# Substitutions in a minibinder against an EthD domain-containing protein

The target is an EthD domain-containing protein from Actinomycetes.

Target sequence: MQKFVVVLHHPDVSSATLSPAVRNALSASGATAVSLNVDDADVAPALRFGPGAPITALVSIWTDGEPADVIPVVADAAGEPEPHAYRVTERVRLDLAPVPDGVRTDALAQIALLRRPESMSRDEYLEYWLVHHTPIAIRTQGTVAYVQNVVEDVLTASSPPVAAIVEEHFPMAALTDPHVFYGSAGDDAERARRERELMTSVSRFGADKGLDLVPTSRYSWKL

Starting binder sequence: MLGLRMQILLLKNSFEEFAERADGYPDEPEEQAKQAKKMHRRLQKAKDELEAIADDADISDEERAEYQQLVAEAAELQEKFRKLLAEFEKRQ

The two are predicted to dock like this:
């Protein structure tokens, strides 16, 4: 079982993009699950960040198949023939809430794409991020689901050298309320302490540089 | 909502990366100018929010000083964006 992440920039991606026909084609190619994270109207107030073209969606595919069997299916469905794509090792730190197939998860699903600084070896980067940063991220934010995707391979020539793809879920009020985002319950001093602790940790492994930050709605299907 | 301290940090880092890319890959000056204007608007919004918080009577002197420092950092970064935009317009 492998996980592939396809990063899309096409402006018209929606939950309808993963139509029944597309899902059947993925299943026939060996996929056992698929999810969509899409920057849509439901998350419109949230902060978007990144120096490049805006990311509009991510498609995650769990499969026993090869990239060539599944990535073109997503690329064709999205109208984006040369998407960015990555093979990842998934590490679930806080479980996602179970949601019926095709139903929007009742959360802000914030996606971060991170690059490893040249000053850190891959081993140093992964140790700090997975071992030391993880508990800090959990205790400084009101995160209700937390998934770390370690990038193992860059799968298309157009793909930039992303090292990590992070998904965190927050209550929808976090779109506009920093106390919900940081889990600080109206205590401004606690919010400030949490923000500063998170900032220090993020800077420690260069996650504040080359960052793409994308607010999304999440949909998922078993295949 | 990401906190304003984090927003200013990310905007600073974005400016540095954007300026390096503009120097190394000056292929599309109109797109570069559009991206710089977008970053400048986001920065102005963050600066306005910081100023409003710094004017709040219910914060400590230490908090007020910290927010005033962030306002000064935002103003310095705004000037860098203005200079970069002026350079792009000269190239057109």
């Amino acid at each position: 079982m492998q996980k592939f992440v396809v990063v899309l920039h096409h402006p018209d991606v929606s939950s309808a993009t993963l139509s029944p026909a597309v899902r059947n084609a993925l299943s026939a190619s060996g996929a056992t699950a698929v999810s969509l994270n899409v920057d849509d109207a439901d998350v419109a107030p949230a902060l978007r960040f990144g120096p490049g073209a805006p990311i509009t969606a991510l498609v995650s595919i769990w499969t026993d198949g090869e990239p060539a069997d599944v990535i073109p299916v997503v690329a064709d469905a999205a109208g984006e023939p040369e998407p960015h794509a990555y093979r990842v090792t998934e590490r679930v730190r806080l479980d996602l809430a179970p949601v019926p197939d095709g139903v929007r998860t009742d959360a802000l699903a914030q996606i971060a794409l991170l690059r490893r600084p040249e000053s850190m070896s891959r081993d140093e980067y992964l140790e700090y991020w997975l071992v030391h940063h993880t508990p800090i991220a959990i205790r400084t934010q009101g995160t209700v689901a937390y998934v770390q995707n370690v990038v193992e391979d860059v799968l298309t020539a157009s793909s930039p050298p992303v090292a990590a793809i992070v998904e965190e879920h927050f209550p929808m009020a976090a779109l506009t309320d920093p106390h919900v985002f940081y889990g600080s319950a109206g205590d401004d001093a606690e919010r400030a302490r949490r923000e500063r602790e998170l900032m220090t940790s993020v800077s420690r492994f260069g996650a504040d540089k080359g960052l793409d930050l994308v607010p999304t709605s999440r949909y998922s299907w078993k295949l | 909502m990401l906190g304003l301290r984090m927003q200013i940090l990310l905007l600073k880092n974005s400016f540095e990366e954007f300026a390096e890319r503009a120097d190394g890959y000056p292929d599309e000056p109109e797109e570069q100018a559009k991206q710089a204007k977008k970053m400048h608007r986001r920065l102005q919004k963050a600066k306005d929010e910081l100023e409003a918080i710094a004017d709040d009577a219910d914060i400590s002197d230490e908090e007020r000083a910290e927010y005033q420092q962030l306002v000064a950092e935002a103003a310095e970064l705004q000037e860098k964006f203005r200079k970069l935009l002026a350079e792009f317009e000269k190239r057109q």

All structures and binding effects here are computed predictions that experiments would still have to confirm.

(1) Q: Is M1Q bad news for binding, with the starting binder as the template? A: Yes, it is predicted to weaken binding. The binder's Met1, in the opening loop, rests on target Thr176 and Pro178 and shares a backbone hydrogen bond with Ala174. The mutant has no reliable pose, so it is only an inference that polar glutamine suits this patch less than methionine.

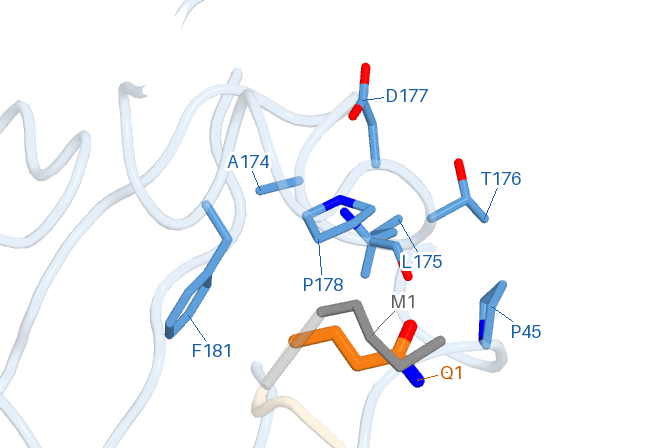
M1Q near target Ala174, Thr176 and Pro178, with the old side chain in gray, the new one in orange and target residues in blue. Throughout, dashed lines are the polar contacts of just the one model drawn; the text goes by what most predictions agree on, which may be fewer bonds.

(2) Q: Does N13G hurt binding? A: Yes, predicted binding is weaker than the template's. Asn13, in the binder's first helix, hydrogen-bonds to the side chain and backbone of target Asp208 and touches Lys209. Glycine has no side chain to make these bonds, which may matter in this template, but the mutant's placement is too uncertain to tell.

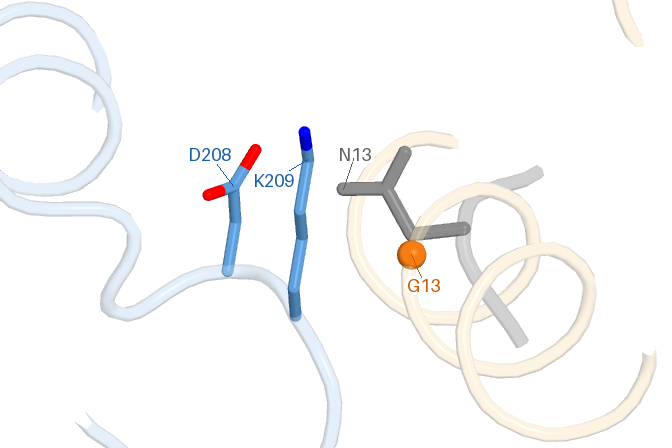
N13G beside target Asp208 and Lys209.

(3) Q: What consequence does R5Y have for binding? A: Binding is expected to weaken. Arg5, in the binder's first helix, forms a salt bridge with target Glu195 and touches Met199, although the target's positive Arg191 and Arg196 are close. The mutant cannot be placed with confidence. Tyrosine removes both repulsion and salt bridge, and the bridge may be worth more.

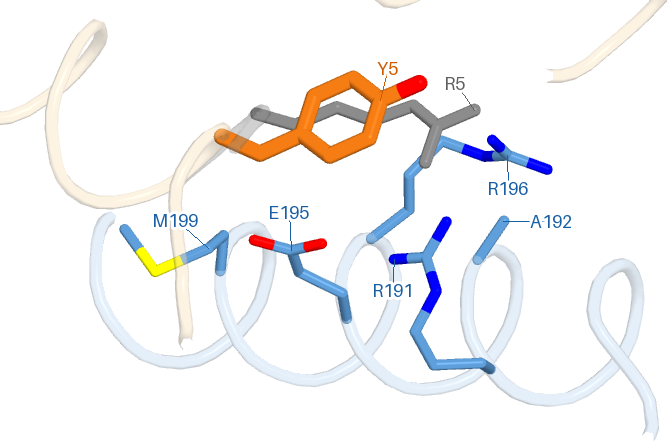
R5Y among target Arg191, Glu195, Arg196 and Met199.

(4) Q: What is the verdict on N13Y: tighter, looser or the same? A: Far looser, by prediction. The substitution replaces the small amide that bonds to target Asp208 with a large ring, and no dependable pose emerges. There is plausibly too little room where the helix passes target Asp208 and Lys209.

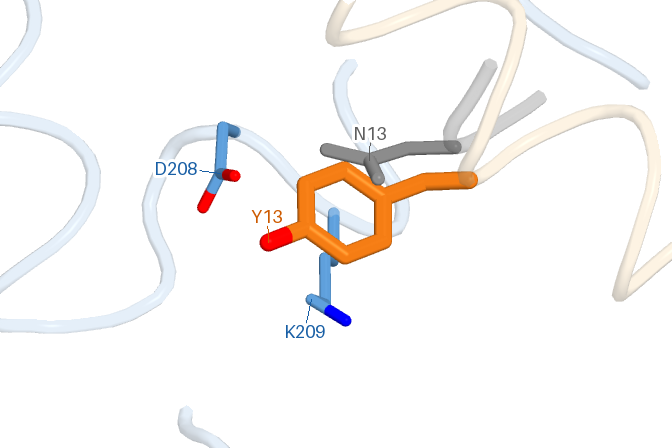
N13Y, with the mutant laid onto the template's pose, beside target Asp208 and Lys209.

(5) Q: Would R21G hurt how the binder sticks to the target? A: No, it is predicted to help greatly, and this mutant becomes the template. Arg21, in a binder loop, only grazes target Pro51 and Gly52, and Gly21 makes no lasting contact. The gains lie elsewhere: the backbone of binder Asp23 hydrogen-bonds to target Arg115, binder Tyr25 settles on target Pro51, and binder Gln35 bonds to the backbone of target Gly50. Glycine's backbone freedom probably lets the loop bring other residues against the target.

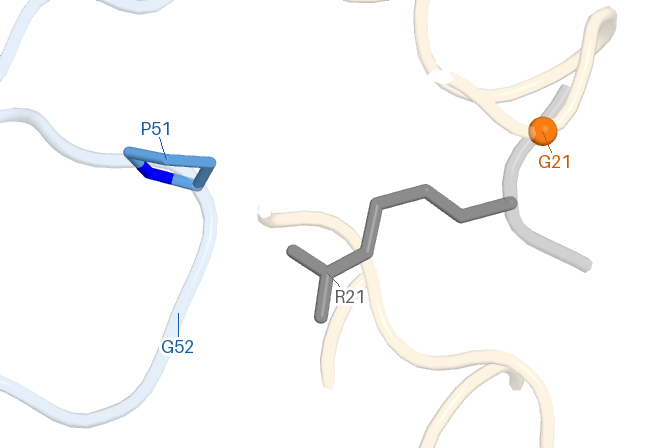
R21G near target Pro51 and Gly52.

(6) Q: With R21G in place, does the N13G mutant bind more tightly or more loosely than the template? A: More tightly, as modelled, so the template now carries R21G+N13G. Gly13 gives up the hydrogen bonds to target Asp208 and merely brushes that loop. Binder Glu16 gains a salt bridge with target Lys209, and binder Gln7 reaches target Phe49. Binder Glu17 trades its hydrogen bond to target Gly210 for packing, while binder Gln35 loses its new bond.

The same substitution was unfavorable in mutant 2, so its effect depends on context. Perhaps, once the binder's loop supplies another anchor, the asparagine's bonds matter less than letting the helix settle.

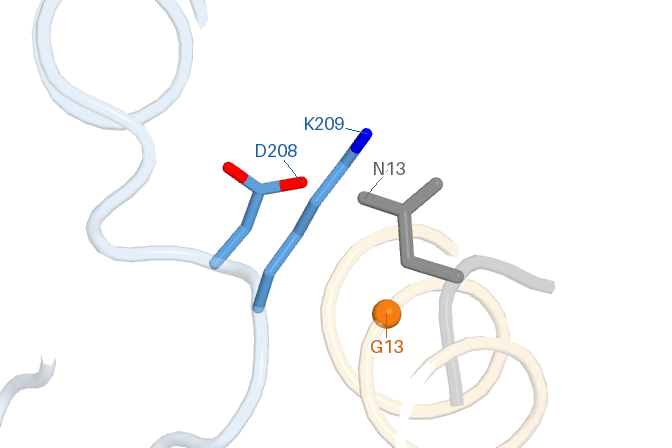
N13G next to target Asp208 and Lys209.

(7) Q: Is S14L bad news for binding? A: Yes, predicted binding falls sharply. Ser14, in the binder's first helix, touches target Pro51, and leucine extends to Phe49 and Gly50 as well. However, binder Arg5 loses its salt bridge with target Glu195, and binder Tyr25 its hydrogen bond to target Gly210. Despite some new contacts elsewhere, the larger side chain seems to lever established ones apart.

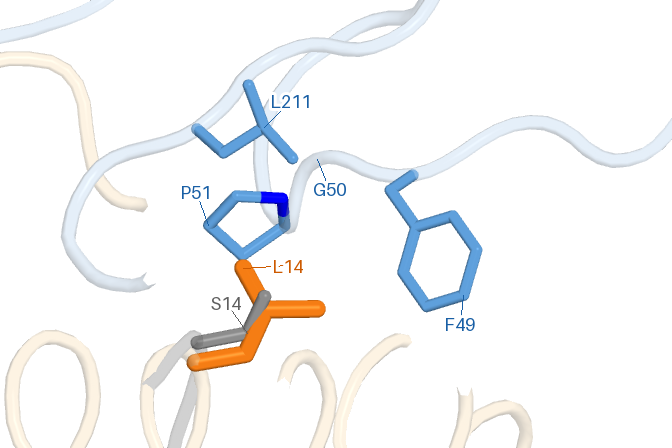
S14L with target Phe49, Gly50, Pro51 and Leu211.

(8) Q: Does Y25D hurt binding? A: Yes, the computed loss is large. The binder's loop residue Tyr25 lies against target Pro51, Gly52 and Arg115 and hydrogen-bonds to the backbone of Gly210. Aspartate keeps none of this, and the bond from binder Asp23 to target Arg115 goes too. A short, charged side chain apparently cannot replace a ring that covers proline and supports the loop.

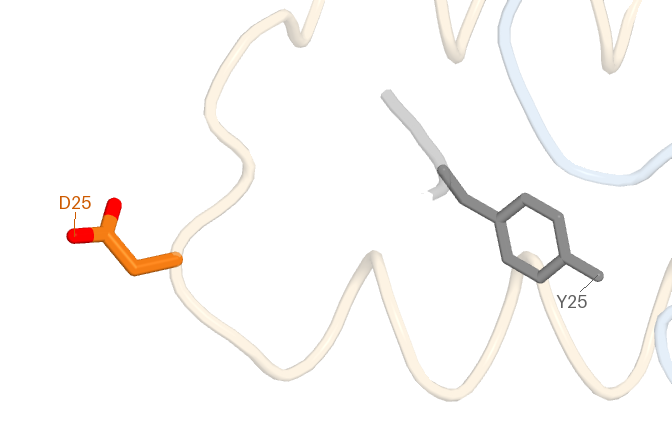
Y25D, with the template laid onto the mutant's pose and no target residue near enough to draw.

(9) Q: What does Q35E do to binding? A: It is predicted to weaken it. Gln35, in the binder's second helix, skims target Gly50, Pro51, Gly52 and Pro54. Glutamate rests on Pro51, but binder Tyr25 loses its contact with target Arg115 and its bond to Gly210. A negative charge may sit poorly by this uncharged target loop and disturb the tyrosine.

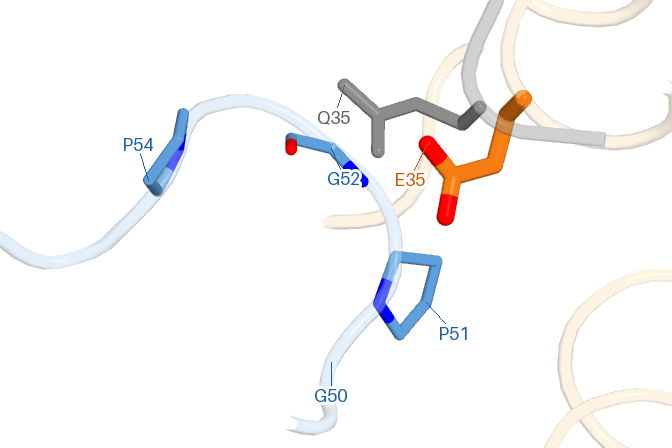
Q35E near target Gly50, Pro51, Gly52 and Pro54.

(10) Q: Is binding tighter, looser or the same with D23E? A: Looser, according to the prediction. Either residue in this binder loop touches target Pro161 and bonds through its backbone to Arg115. Binder Arg42 even gains a hydrogen bond to the backbone of target Arg48. The contacts do not explain the decline.

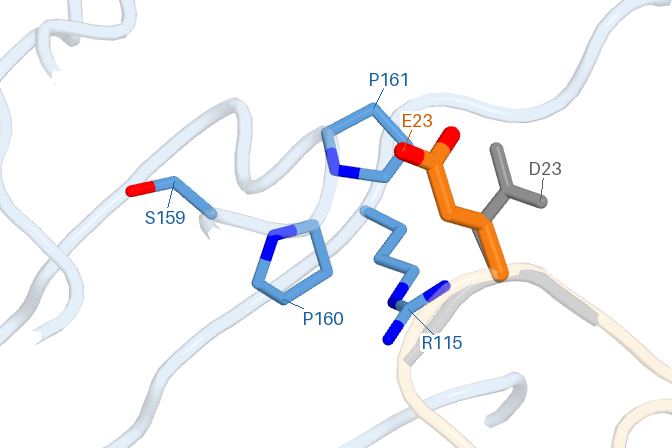
D23E beside target Arg115, Pro160 and Pro161.

(11) Q: Would M6Y hurt the binder's hold on the target? A: Yes, it is predicted to hurt badly. Met6, in the binder's first helix, nestles against target Leu198 and Met199. Tyrosine keeps both and adds Val202, but the backbone bonds from binder positions 4 and 6 to target Glu195 give way to one from binder Gly3. The rigid ring probably displaces the start of the helix, where flexible methionine fits.

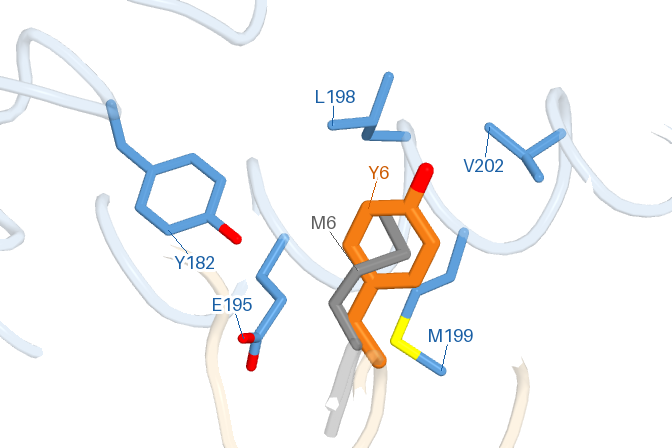
M6Y among target Glu195, Leu198, Met199 and Val202.

(12) Q: Does the P29N mutant bind more tightly or more loosely than the template? A: Much more loosely, as computed. Neither residue at this position in the binder's second helix keeps contact with the target. Yet binder Met1 leaves target Leu47 and Pro178, and binder Leu2 leaves target Phe49, while binder Met39 gains target Phe49 and Gly50. Proline's rigidity may help orient the helices, though no local contact accounts for the result.

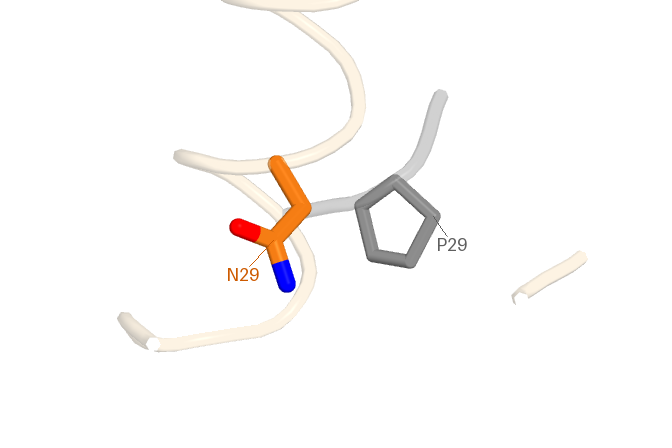
P29N, with the template laid onto the mutant's pose and no target residue in drawing range.

(13) Q: Is I53V bad news for binding? A: No, it is neither good nor bad: predicted binding is about the same, and the template keeps Ile53. This position in the binder's second helix has no stable target contact before or after, so trimming one carbon plausibly goes unnoticed at the interface.

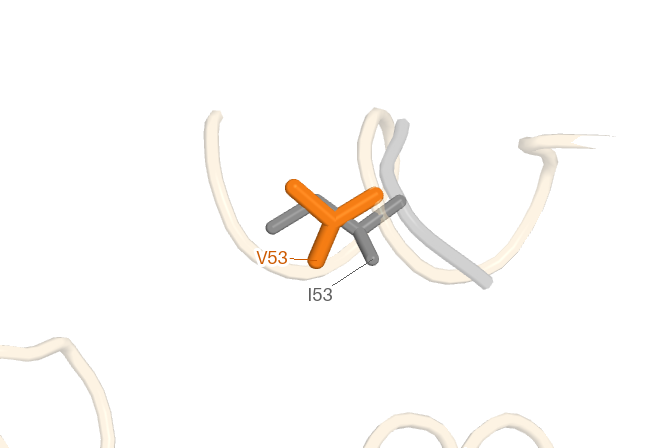
I53V, with no target residue close enough to show.

(14) Q: Does L2K hurt binding? A: Yes, modelled binding is far weaker. Leu2, in the binder's opening loop, sits among target Phe49, Phe181 and Leu213. Lysine lies instead on target Thr176 and Pro178, and binder Met1 loses its hold on target Leu47, Ala174 and Thr176. The charge presumably avoids the hydrophobic cluster and pulls the chain's tip out of place.

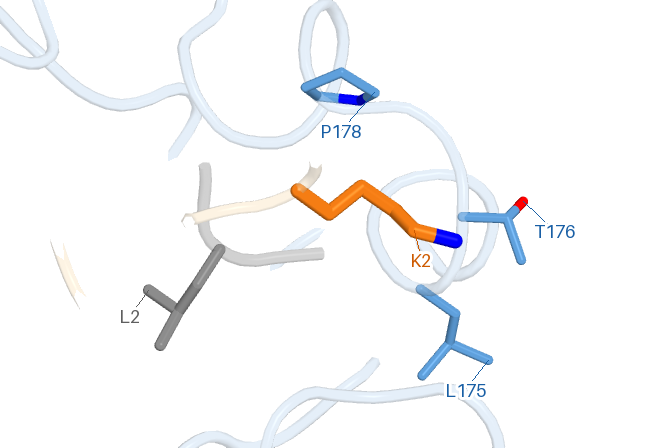
L2K, with the template laid onto the mutant's pose, near target Leu175, Thr176 and Pro178.

(15) Q: What consequence does Y25E have for binding? A: Binding is expected to become much weaker. Glutamate retains none of the tyrosine's contacts with target Pro51, Gly52, Arg115 and Gly210, and binder Asp23 again loses its bond to target Arg115. Extra length does not rescue an acidic residue here, which suggests that the site favors a broad, uncharged ring.

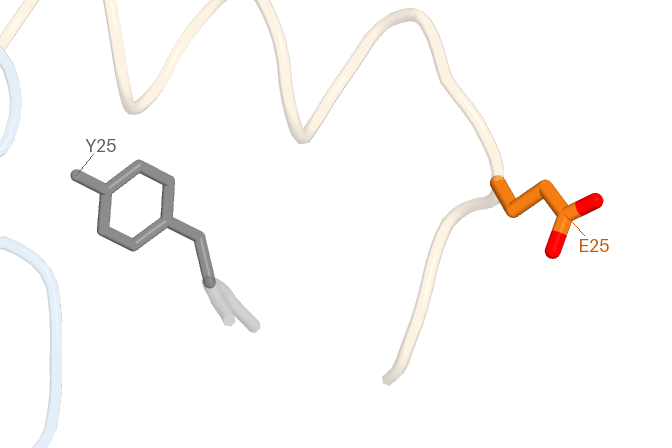
Y25E, with the template laid onto the mutant's pose and no target residue near enough to appear.

(16) Q: What is the verdict on R5K: tighter, looser or the same? A: Looser, by prediction. Lysine keeps the backbone bond to target Glu195 and touches Met199, but it loses the salt bridge and remains near the target's positive Arg196. Binder Leu4 also loses its backbone bond to target Glu195. Together with R5Y, this suggests that arginine's reach and forked tip matter, and that positive charge alone is not enough.

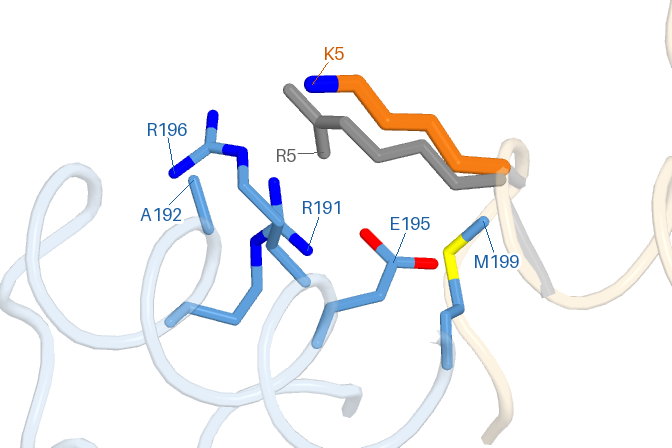
R5K with target Arg191, Glu195, Arg196 and Met199.

(17) Q: Would G13A hurt how the binder sticks? A: Yes, it is predicted to hurt severely. Where glycine hardly meets the target, alanine presses on target Asp208. The pose shifts, and binder Met1 loses its contacts with target Leu47, Ala174 and Thr176. Alanine usually stabilizes a helix better than glycine, so the likelier cause is a fit too close for even a methyl group.

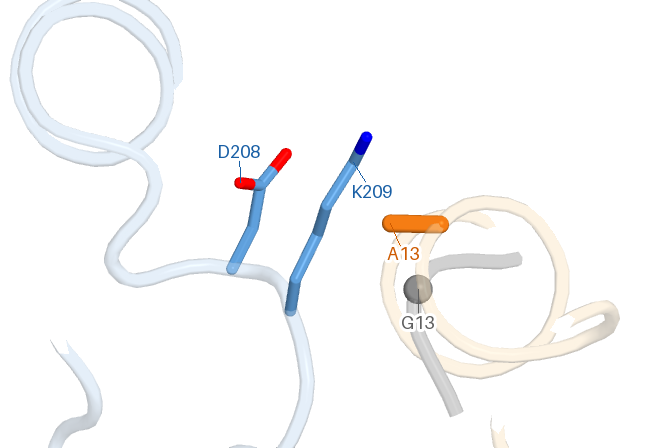
G13A beside target Asp208 and Lys209.

(18) Q: Does the L9Y mutant bind more tightly or more loosely than the template? A: Far more loosely, as modelled. Leu9, in the binder's first helix, fits against target Met199 and Asp208. Tyrosine may be too bulky for that space, but the mutant has no trustworthy pose to show it.

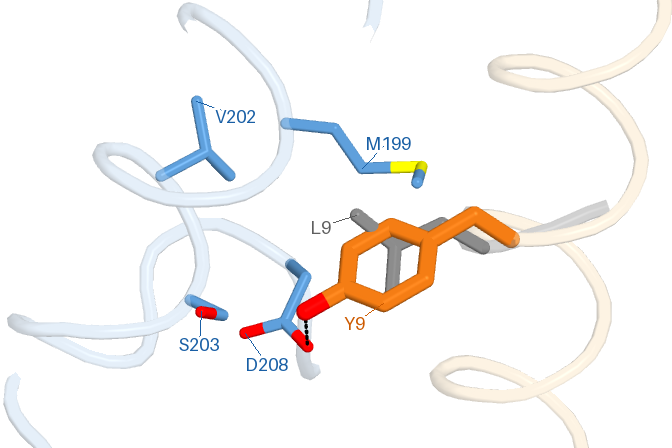
L9Y near target Met199, Val202, Ser203 and Asp208.

The best design overall is R21G+N13G. It is predicted to bind far better than the starting binder, and its interface is modelled with confidence.

Final binder sequence: MLGLRMQILLLKGSFEEFAEGADGYPDEPEEQAKQAKKMHRRLQKAKDELEAIADDADISDEERAEYQQLVAEAAELQEKFRKLLAEFEKRQ

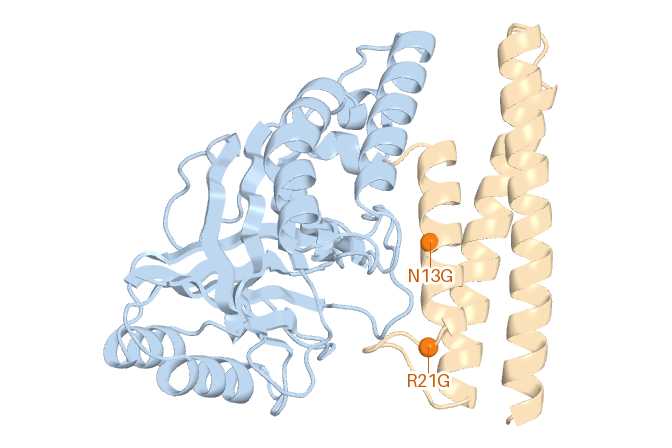
The whole final complex, with the target in pale blue, the binder in pale orange and the R21G+N13G positions as orange spheres.

The predictions favor a binder that begins with nonpolar side chains of moderate size: Met1 on target Leu47, Thr176 and Pro178; Leu2 among target Phe49, Phe181 and Leu213; and Met6 and Leu9 around target Met199. Binder Leu10 and Leu11 also cover target Phe49, though neither is tested here. Target Glu195 holds the backbone at the start of the first helix and pairs with binder Arg5.

Farther along, the predictions favor glycine at binder position 21 and, with that in place, at position 13. They also favor the binder's small Ser14, its Asp23 and aromatic Tyr25 facing the target around Arg115 and Pro51, and its Pro29 and neutral Gln35. They disfavor glutamine at binder position 1, lysine at 2, lysine or tyrosine at 5, acidic residues at 25 or 35, and added bulk at 6, 9, 13, 14 or 23. A side chain that gains contacts of its own can still lower predicted binding, so each substitution is best judged across the whole interface.